A tryptophan in a loop near the end of the chain marks one edge of this site on a cysteine methyltransferase from Limnobaculum. The site also takes in a helix face, the acidic N-terminal tail and a second loop. The binder is an antibody Fv, numbered sequentially along its heavy and light chains. All structures here are generated by a model, and all effects on binding are predicted from them, not measured.

The target: MENDEPSLPTRIYTVVASIPPGKVTTYGTVARLAGAAGAARHVGIILSRLPEGSTLPWFRVVNSQGKISLTGPDYIRQKQALLADGVLFTRSDRINFKIYGWLTQP

The starting binder: VH: EVQLLESGGGLVQPGGSLRLSCAASGFTFSLYLMSWVRQAPGKGLEWVSTILLDPGVTYDAESVKGRFTISRDNSKNTLYLQMNSLRAEDTAVYYCAKARLTISGGHFTFIFDPWGQGTLVTVSS VL: QSALTQPRSVSGSPGQSVTISCTGTRSDVRLRGLISWYQQHPGKAPKVIIYDNSKRPSGVPDRFSGSKSGNTASLTISGLQAEDEADYYCSAAALPKFLFGGGTKVTVL

The two are predicted to dock like this:
């Protein structure tokens, strides 16, 4: 018998798995929906543990400014995945939450 | 011991409404997705609706969108399904199910474990 | 209508093996993720018997096995017993949709 409470990583992955195609949300929203409000940095750490090739849509999570927080090759990888998902960026390299946001209001 | 106990089924006329309830115990209700799955007499399983950890986030099958509303009360460990504008094709046993995520090799799915015993809804003149 | 195709029925004699296939029927519903299998006896709720393509929950006999190759998942029941007579459903659940196969009736002759 599994008398288990799902771990925080499992709850975070559950929220991320629920983000619709063509939509994005924030680390803070993922933390809140996972029952761990205020743990936005921890969301980033947990998502970084996913293996390359994961089908979990980690790329749909951006910062509260609508920007990719990752740098270098990871930034490129995330931006390409978002563009392939139909998510466009403004000239300031931001995502318009009015168009693409999923539960982006605190 | 995990238990899911559905109630609220019965006979209703086409166009009518019913509200199903599912009382949950034996687990931390607020930390799991909850779903309704139905089965028409002699037919297969059909997913109806799922509600996420945050009670404001729901997903509905196209066949029930706009007519059925899933909701939850985490303080009462209770899942609900409000069914409006009922049709004969909605006749089915309705199961409450706890949905949990599984991940393997970077892939994922949700599994229903456990299920309630179901409540029968009959939509007939 | 199911996007996961299963045979309507299969049968076998006690002690034999039967295999149930589950195939994605559209390119946008390919079996890219993890597959679960549910057993349902008449008048009873379904019960998960295989998850993550091939894993058995505690209490499920090892004569039940699952596999997945390409766009097809399979459930095999070896050493078929009378109590295995039931309906079997495959499932692929990726929000925003949860999918079930149409179900397969296993008959023990």
């Amino acid at each position: 018998m599994e008398n288990d409470e799902p771990s925080l990583p499992t709850r975070i992955y559950t929220v991320v798995a629920s983000i619709p195609p063509g939509k994005v949300t924030t680390y803070g929203t993922v933390a809140r929906l996972a029952g761990a409000a205020g743990a936005a940095r921890h969301v980033g750490i947990i998502l970084s543990r996913l293996p390359e090739g994961s089908t979990l849509p980690w790329f749909r999570v951006v910062n509260s400014q609508g920007k990719i927080s990752l740098t270098g090759p990871d930034y490129i990888r995330q931006k390409q995945a978002l563009l392939a998902d139909g998510v466009l960026f403004t000239r300031s390299d931001r995502i318009n939450f009015k168009i693409y946001g999923w539960l982006t209001q605190p | 011991e995990v238990q899911l106990l559905e109630s609220g089924g019965g006979l209703v006329q086409p166009g009518g409404s019913l509200r199903l309830s599912c009382a949950a115990s034996g687990f931390t209700f607020s930390l799991y997705l909850m779903s309704w799955v139905r089965q028409a007499p002699g037919k297969g399983l059909e997913w109806v609706s799922t509600i996420l950890l945050d009670p404001g986030v729901t997903y509905d099958a196209e066949s029930v969108k706009g007519r059925f509303t899933i909701s939850r009360d985490n303080s009462k460990n209770t899942l609900y399904l409000q069914m409006n504008s009922l049709r004969a094709e909605d006749t089915a046993v309705y199961y409450c199910a706890k949905a949990r995520l599984t991940i393997s090799g970077g892939h994922f799915t949700f599994i229903f474990d456990p299920w309630g015993q179901g409540t029968l809804v009959t939509v007939s003149s | 209508q199911s996007a996961l195709t299963q045979p309507r029925s299969v049968s076998g004699s006690p002690g034999q093996s039967v295999t149930i296939s589950c195939t994605g029927t559209r390119s946008d519903v390919r079996l890219r993720g993890l597959i679960s299998w549910y057993q349902q006896h008449p008048g009873k709720a379904p019960k998960v018997i295989i998850y993550d393509n091939s894993k058995r929950p505690s209490g499920v006999p090892d004569r039940f096995s699952g596999s997945k190759s390409g766009n097809t998942a399979s459930l095999t029941i070896s050493g078929l017993q009378a109590e295995d007579e039931a309906d079997y459903y495959c499932s692929a659940a990726a929000l925003p949709k949860f999918l079930f196969g149409g179900g397969t009736k296993v008959t023990v002759l």

Each variant is built on the incumbent, the best design so far, and compared with it.

The first variant pairs heavy F108Y with light L95I. Heavy F108, in CDR-H3, lies against target A17, T55, L56 and P57, and light L95 against target S18. The pair is predicted to improve binding and becomes the incumbent. Y108 keeps all but the P57 contact, while I95 only grazes A17 and S18. These contacts explain neither the gain nor which mutation supplies it.

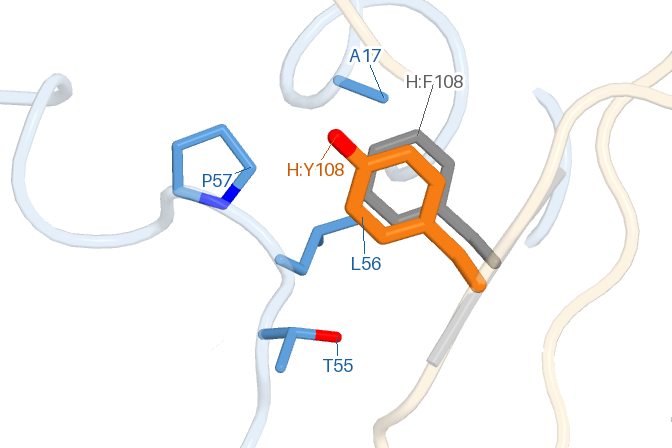
Heavy F108Y beside target A17, T55, L56 and P57, with the old side chain gray, the new one orange and the target blue. Dashes in these pictures mark polar contacts in a single prediction; some don't hold up in repeat predictions, and the text doesn't count them.

Heavy Y108I comes next, with light R32L in CDR-L1, where the arginine rests on target T55. This variant scores below the incumbent. I108 reaches target Y13 and keeps L56 but leaves A17, light L32 makes no lasting contact, and heavy H107 loses its hydrogen bond to T55. Both replacements are shorter and may cover this patch less fully.

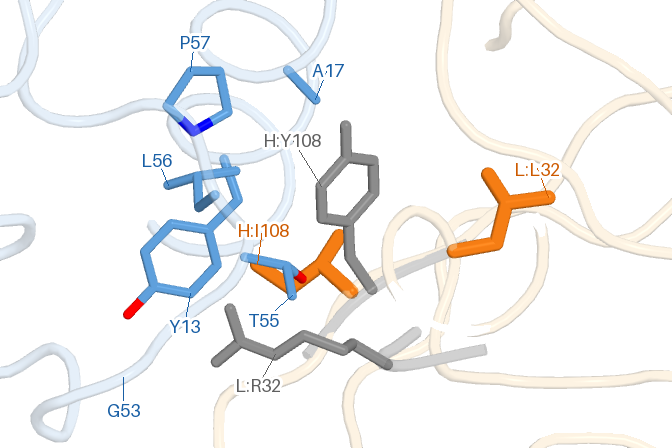
Heavy Y108I and light R32L near target Y13, A17, T55 and L56.

Heavy L53F changes a CDR-H2 leucine that only brushes target T14 and V15. The mutation is predicted to be helpful and is kept. The phenylalanine settles against both residues, probably because its broad ring fills space over their methyl groups that leucine leaves open.

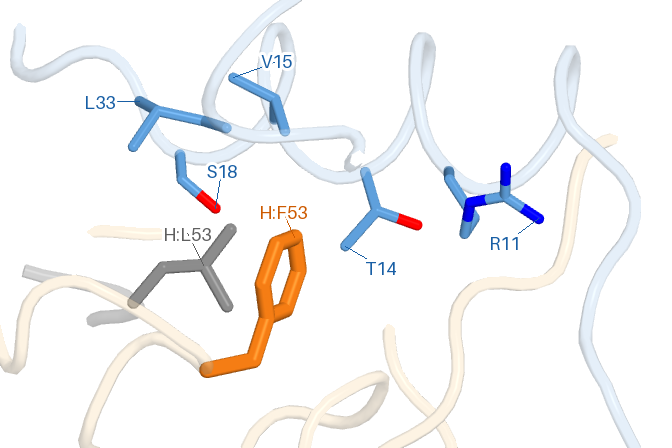
Heavy L53F facing target R11, T14 and V15.

Heavy Y32F, L101F and Y108R are tried together. Y32 hydrogen-bonds to the backbone of target D4, L101 lies on target Y13 and T14, and Y108 covers its patch around A17 and L56. The variant is far less likely to bind, by the model. F32 lacks the hydroxyl for that bond, F101 loses T14, and R108 retains only L56. A charge on a largely nonpolar patch is a plausible cost, though the other losses may contribute.

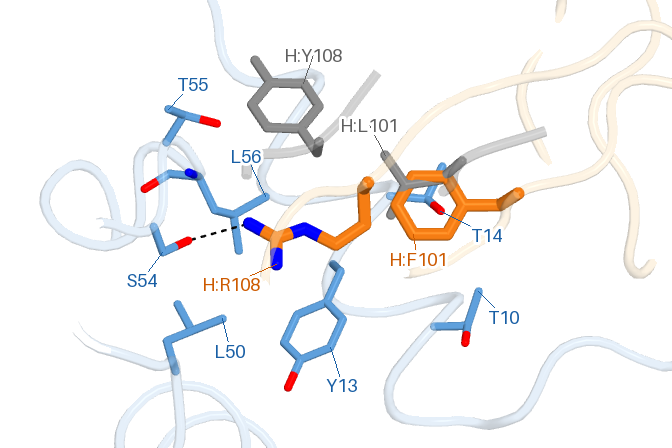
Heavy Y108R and L101F near target Y13, T14 and L56.

Heavy L52Y and I103Y replace side chains resting on target S18 and Y13, respectively. Together they are predicted to impair binding severely. Y52 adds contacts with target T14 and V15, including a hydrogen bond to the T14 backbone, but Y103 leaves Y13 and merely skims P51. Light P96 also parts from target P21. The added bulk may shift the antibody enough to outweigh the new bond.

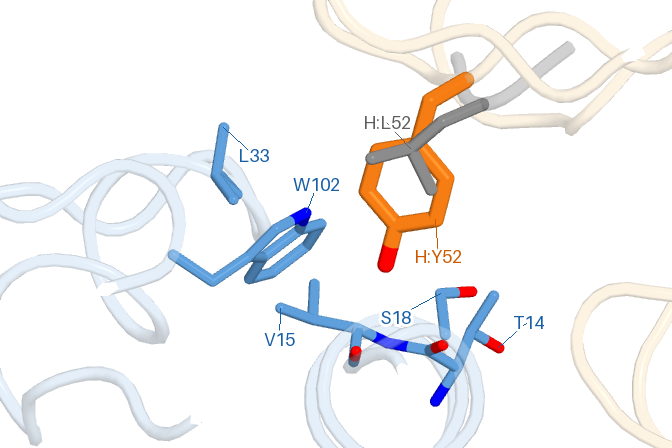
Heavy L52Y among target T14, V15 and S18.

In CDR-H1, heavy T28H is combined with Y32K. T28 grazes target E5, while Y32 bonds to the D4 backbone and leans on P6. The variant scores level with the incumbent, which stays. H28 hydrogen-bonds to D4, and K32 forms a salt bridge with it but gives up P6. Polar bonds to an exposed tail compete with water, which may explain the lack of gain.

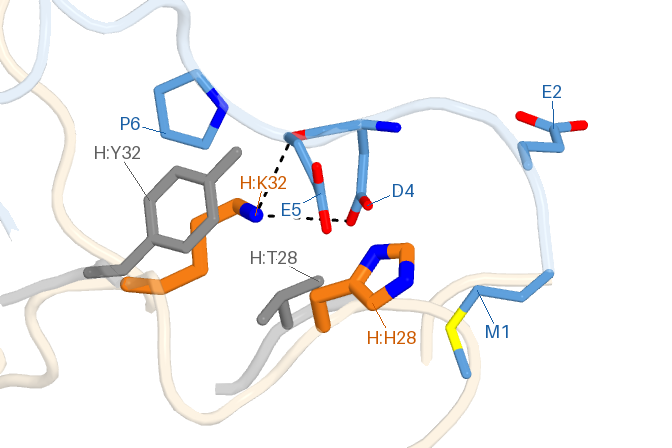
Heavy T28H and Y32K along target M1, D4, E5 and P6.

Heavy F27L alters a CDR-H1 residue with no regular contact with the target. It is predicted to be harmless, but offers no advantage and is set aside. Leucine stays clear too, so the interface presumably changes little.

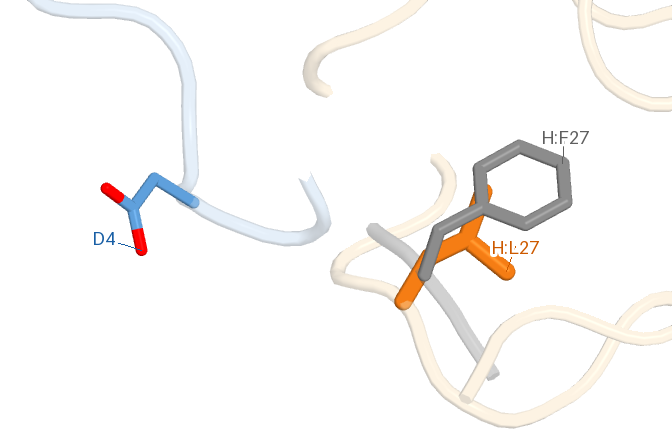
Heavy F27L with target D4 nearby.

Another variant joins heavy Y59A and I103Y with light I95V. Y59 hydrogen-bonds to the backbone of target S18, I103 lies on target Y13, and I95 touches S18. The combination is predicted to be harmful. A59 loses contact, Y103 meets target Y13 and L50, and V95 lies against A17 and S18. The lost bond may matter, and I103Y has now appeared in two losing variants, but neither mutation is isolated.

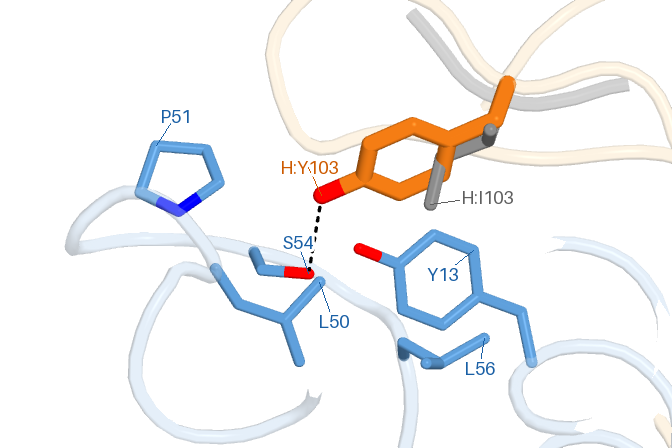
Heavy I103Y beside target Y13 and L50.

Heavy L31Q puts an amide where leucine touches target E5 and P6. Predicted binding is essentially unchanged, and the incumbent stands. Glutamine keeps only P6, suggesting that the E5 contact contributes little.

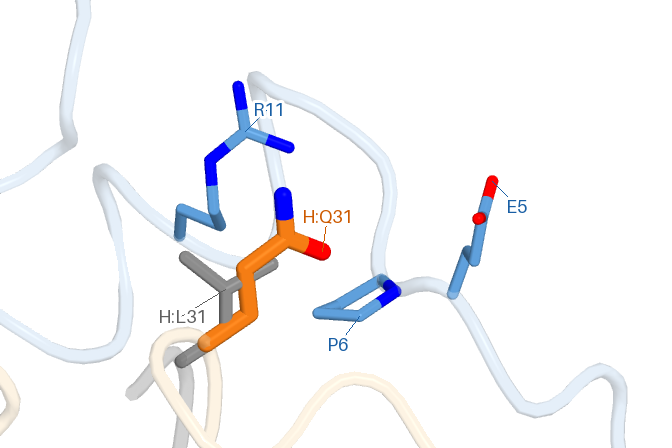
Heavy L31Q near target E5, P6 and R11.

Heavy T102S removes a methyl group from a CDR-H3 residue that does not engage the target. The variant scores about the same and is not adopted. Serine is equally uninvolved, so the methyl appears dispensable.

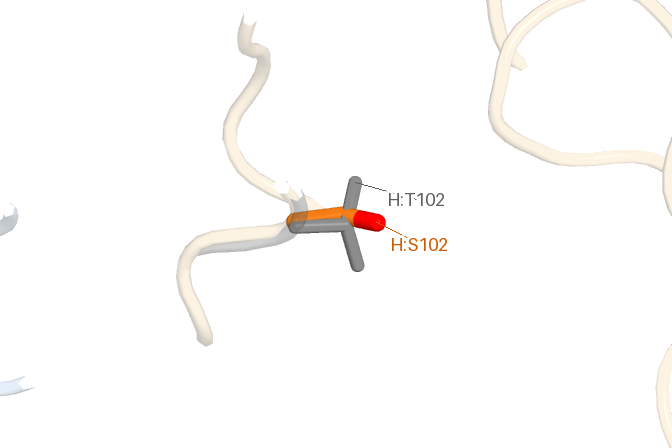
Heavy T102S, with no target residue close enough to draw.

Heavy G26Y, Y59D and Y108R follow. G26 is out of contact, Y59 bonds to the target S18 backbone, and Y108 lies across A17, T55, L56 and P57. The variant scores far below the incumbent. The model cannot place this antibody reliably, so no new contacts can be read. R108 is again part of a large predicted loss, though either companion mutation could also be responsible.

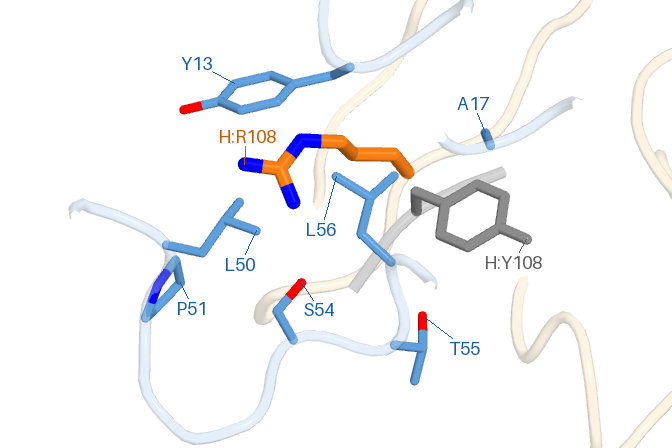
Heavy Y108R with target A17, T55 and L56.

Heavy L52N, D54M and G106T span CDR-H2 and CDR-H3. L52 rests on target S18, D54 just reaches target L33, and G106 bonds through its backbone to target S54 and T55. This variant is more likely to bind, by the model, and becomes the incumbent. N52 hydrogen-bonds to S18, M54 nestles among target V15, L33 and W102, and T106 adds contact with P51 and G53 while still bonding to T55. Heavy Y32, Y59 and H107 each lose a hydrogen bond, while heavy F27 and T28 engage target D4. Better matched chemistry is a likely reason for the gain: an amide faces a hydroxyl, and a flexible nonpolar chain replaces a charge beside a hydrophobic cluster.

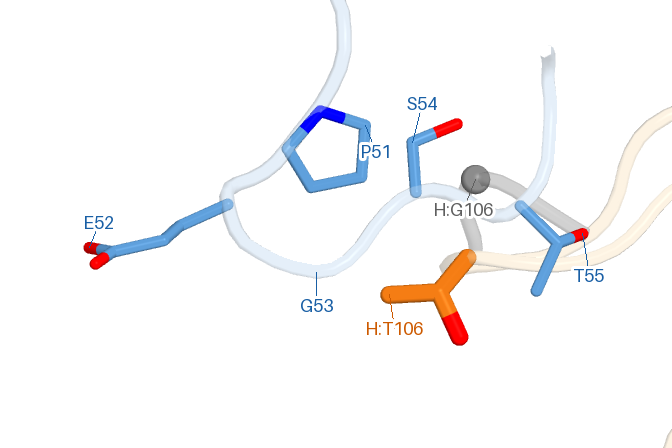
Heavy G106T against target P51, G53, S54 and T55.

Heavy L33V and F53A both shrink side chains. Heavy L33 brushes target T14, and F53 now covers target R11, T14 and V15. The pair is predicted to impair binding. V33 brushes T14 as before, but A53 loses contact, and heavy M54 leaves V15 and W102. Removing the ring is the likelier cause, consistent with the earlier gain from L53F alone.

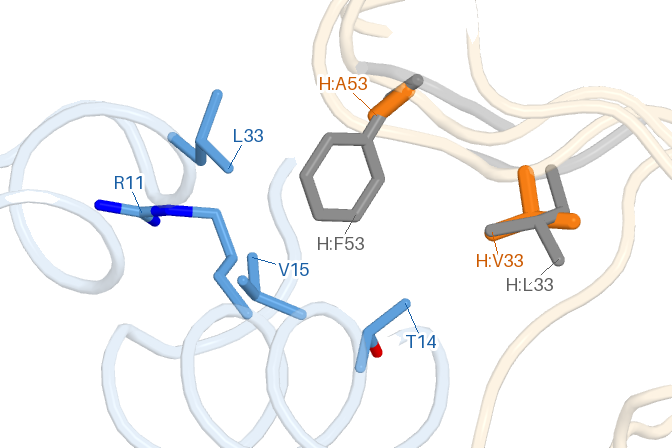
Heavy F53A and L33V opposite target R11, T14 and V15.

Heavy T106G reverts the threonine that lies along target P51, G53 and S54 and bonds to T55. The reversion is predicted to be neutral, so T106 stays. Glycine bonds through its backbone to S54 and T55, and heavy H107 regains its bond to T55. The earlier gain therefore probably comes from N52, M54 or both.

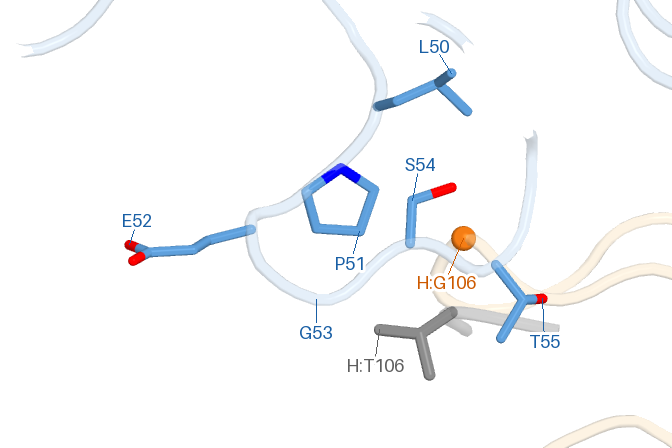
Heavy T106G along target P51, G53, S54 and T55.

Heavy F27Y adds a hydroxyl to a ring that now touches target D4. Predicted binding hardly moves, and the mutation is not kept. Tyrosine makes the same contact, with no new hydrogen bond.

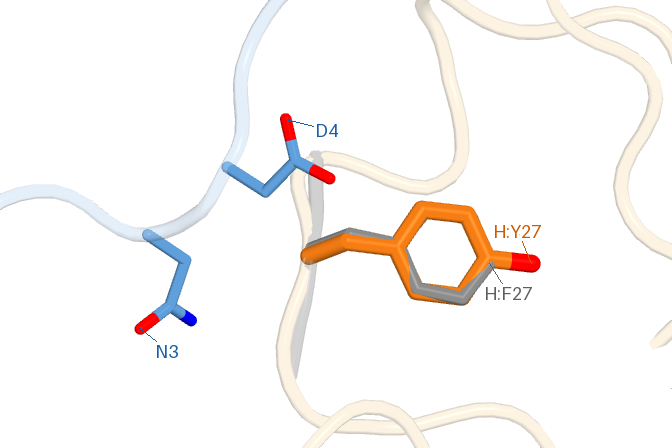
Heavy F27Y next to target N3 and D4.

Heavy L101I and I103V modify the residues flanking target Y13, with L101 also touching T10 and I103 touching L56. The variant scores on a par with the incumbent and does not replace it. I101 lets go of T10, but both residues still meet Y13 and V103 keeps L56. Modest aliphatic changes seem to be tolerated here.

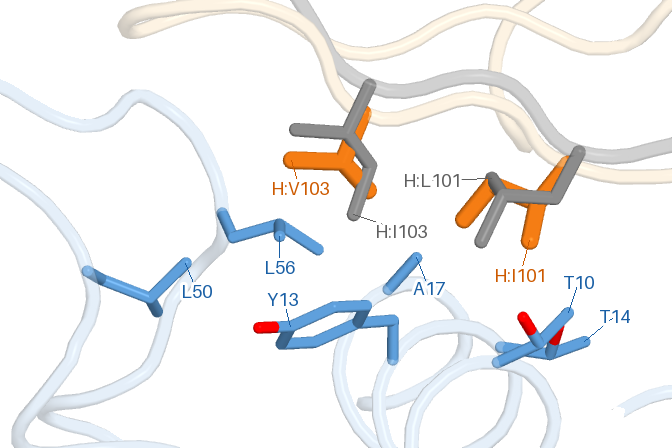
Heavy L101I and I103V around target T10, Y13 and L56.

The best design carries heavy L52N, L53F, D54M, G106T and F108Y, plus light L95I. It scores far above the start, and its interface is modelled with confidence.

Its sequence: VH: EVQLLESGGGLVQPGGSLRLSCAASGFTFSLYLMSWVRQAPGKGLEWVSTINFMPGVTYDAESVKGRFTISRDNSKNTLYLQMNSLRAEDTAVYYCAKARLTISGTHYTFIFDPWGQGTLVTVSS VL: QSALTQPRSVSGSPGQSVTISCTGTRSDVRLRGLISWYQQHPGKAPKVIIYDNSKRPSGVPDRFSGSKSGNTASLTISGLQAEDEADYYCSAAAIPKFLFGGGTKVTVL

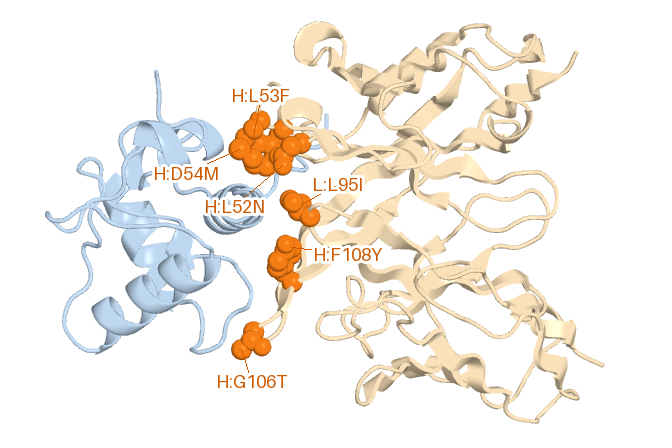
The final complex, target pale blue and binder pale orange, with side chains changed from the start as orange spheres.

The predictions favor a binder that covers the target's helix face with well-fitted nonpolar side chains. The clearest preference is for phenylalanine at heavy 53, over target R11, T14 and V15. Methionine at heavy 54, against target V15, L33 and W102, and asparagine at heavy 52, bonding to S18, are favored as a pair. In CDR-H3, the favored arrangement has aliphatic residues at 101 and 103 around target Y13, an aromatic ring at 108 over A17 and L56, and backbone bonding from 106 to T55, which glycine or threonine can supply. Light I95 accompanies these beside target A17 and S18.

CDR-H1 holds the acidic tail, helped by a salt bridge from heavy K98 to target D4, but extra polar bonds there bring no predicted gain. The changes to avoid, with the caution that each was tried only alongside others, are arginine or isoleucine at heavy 108, tyrosine at heavy 52 or 103, and alanine at heavy 53.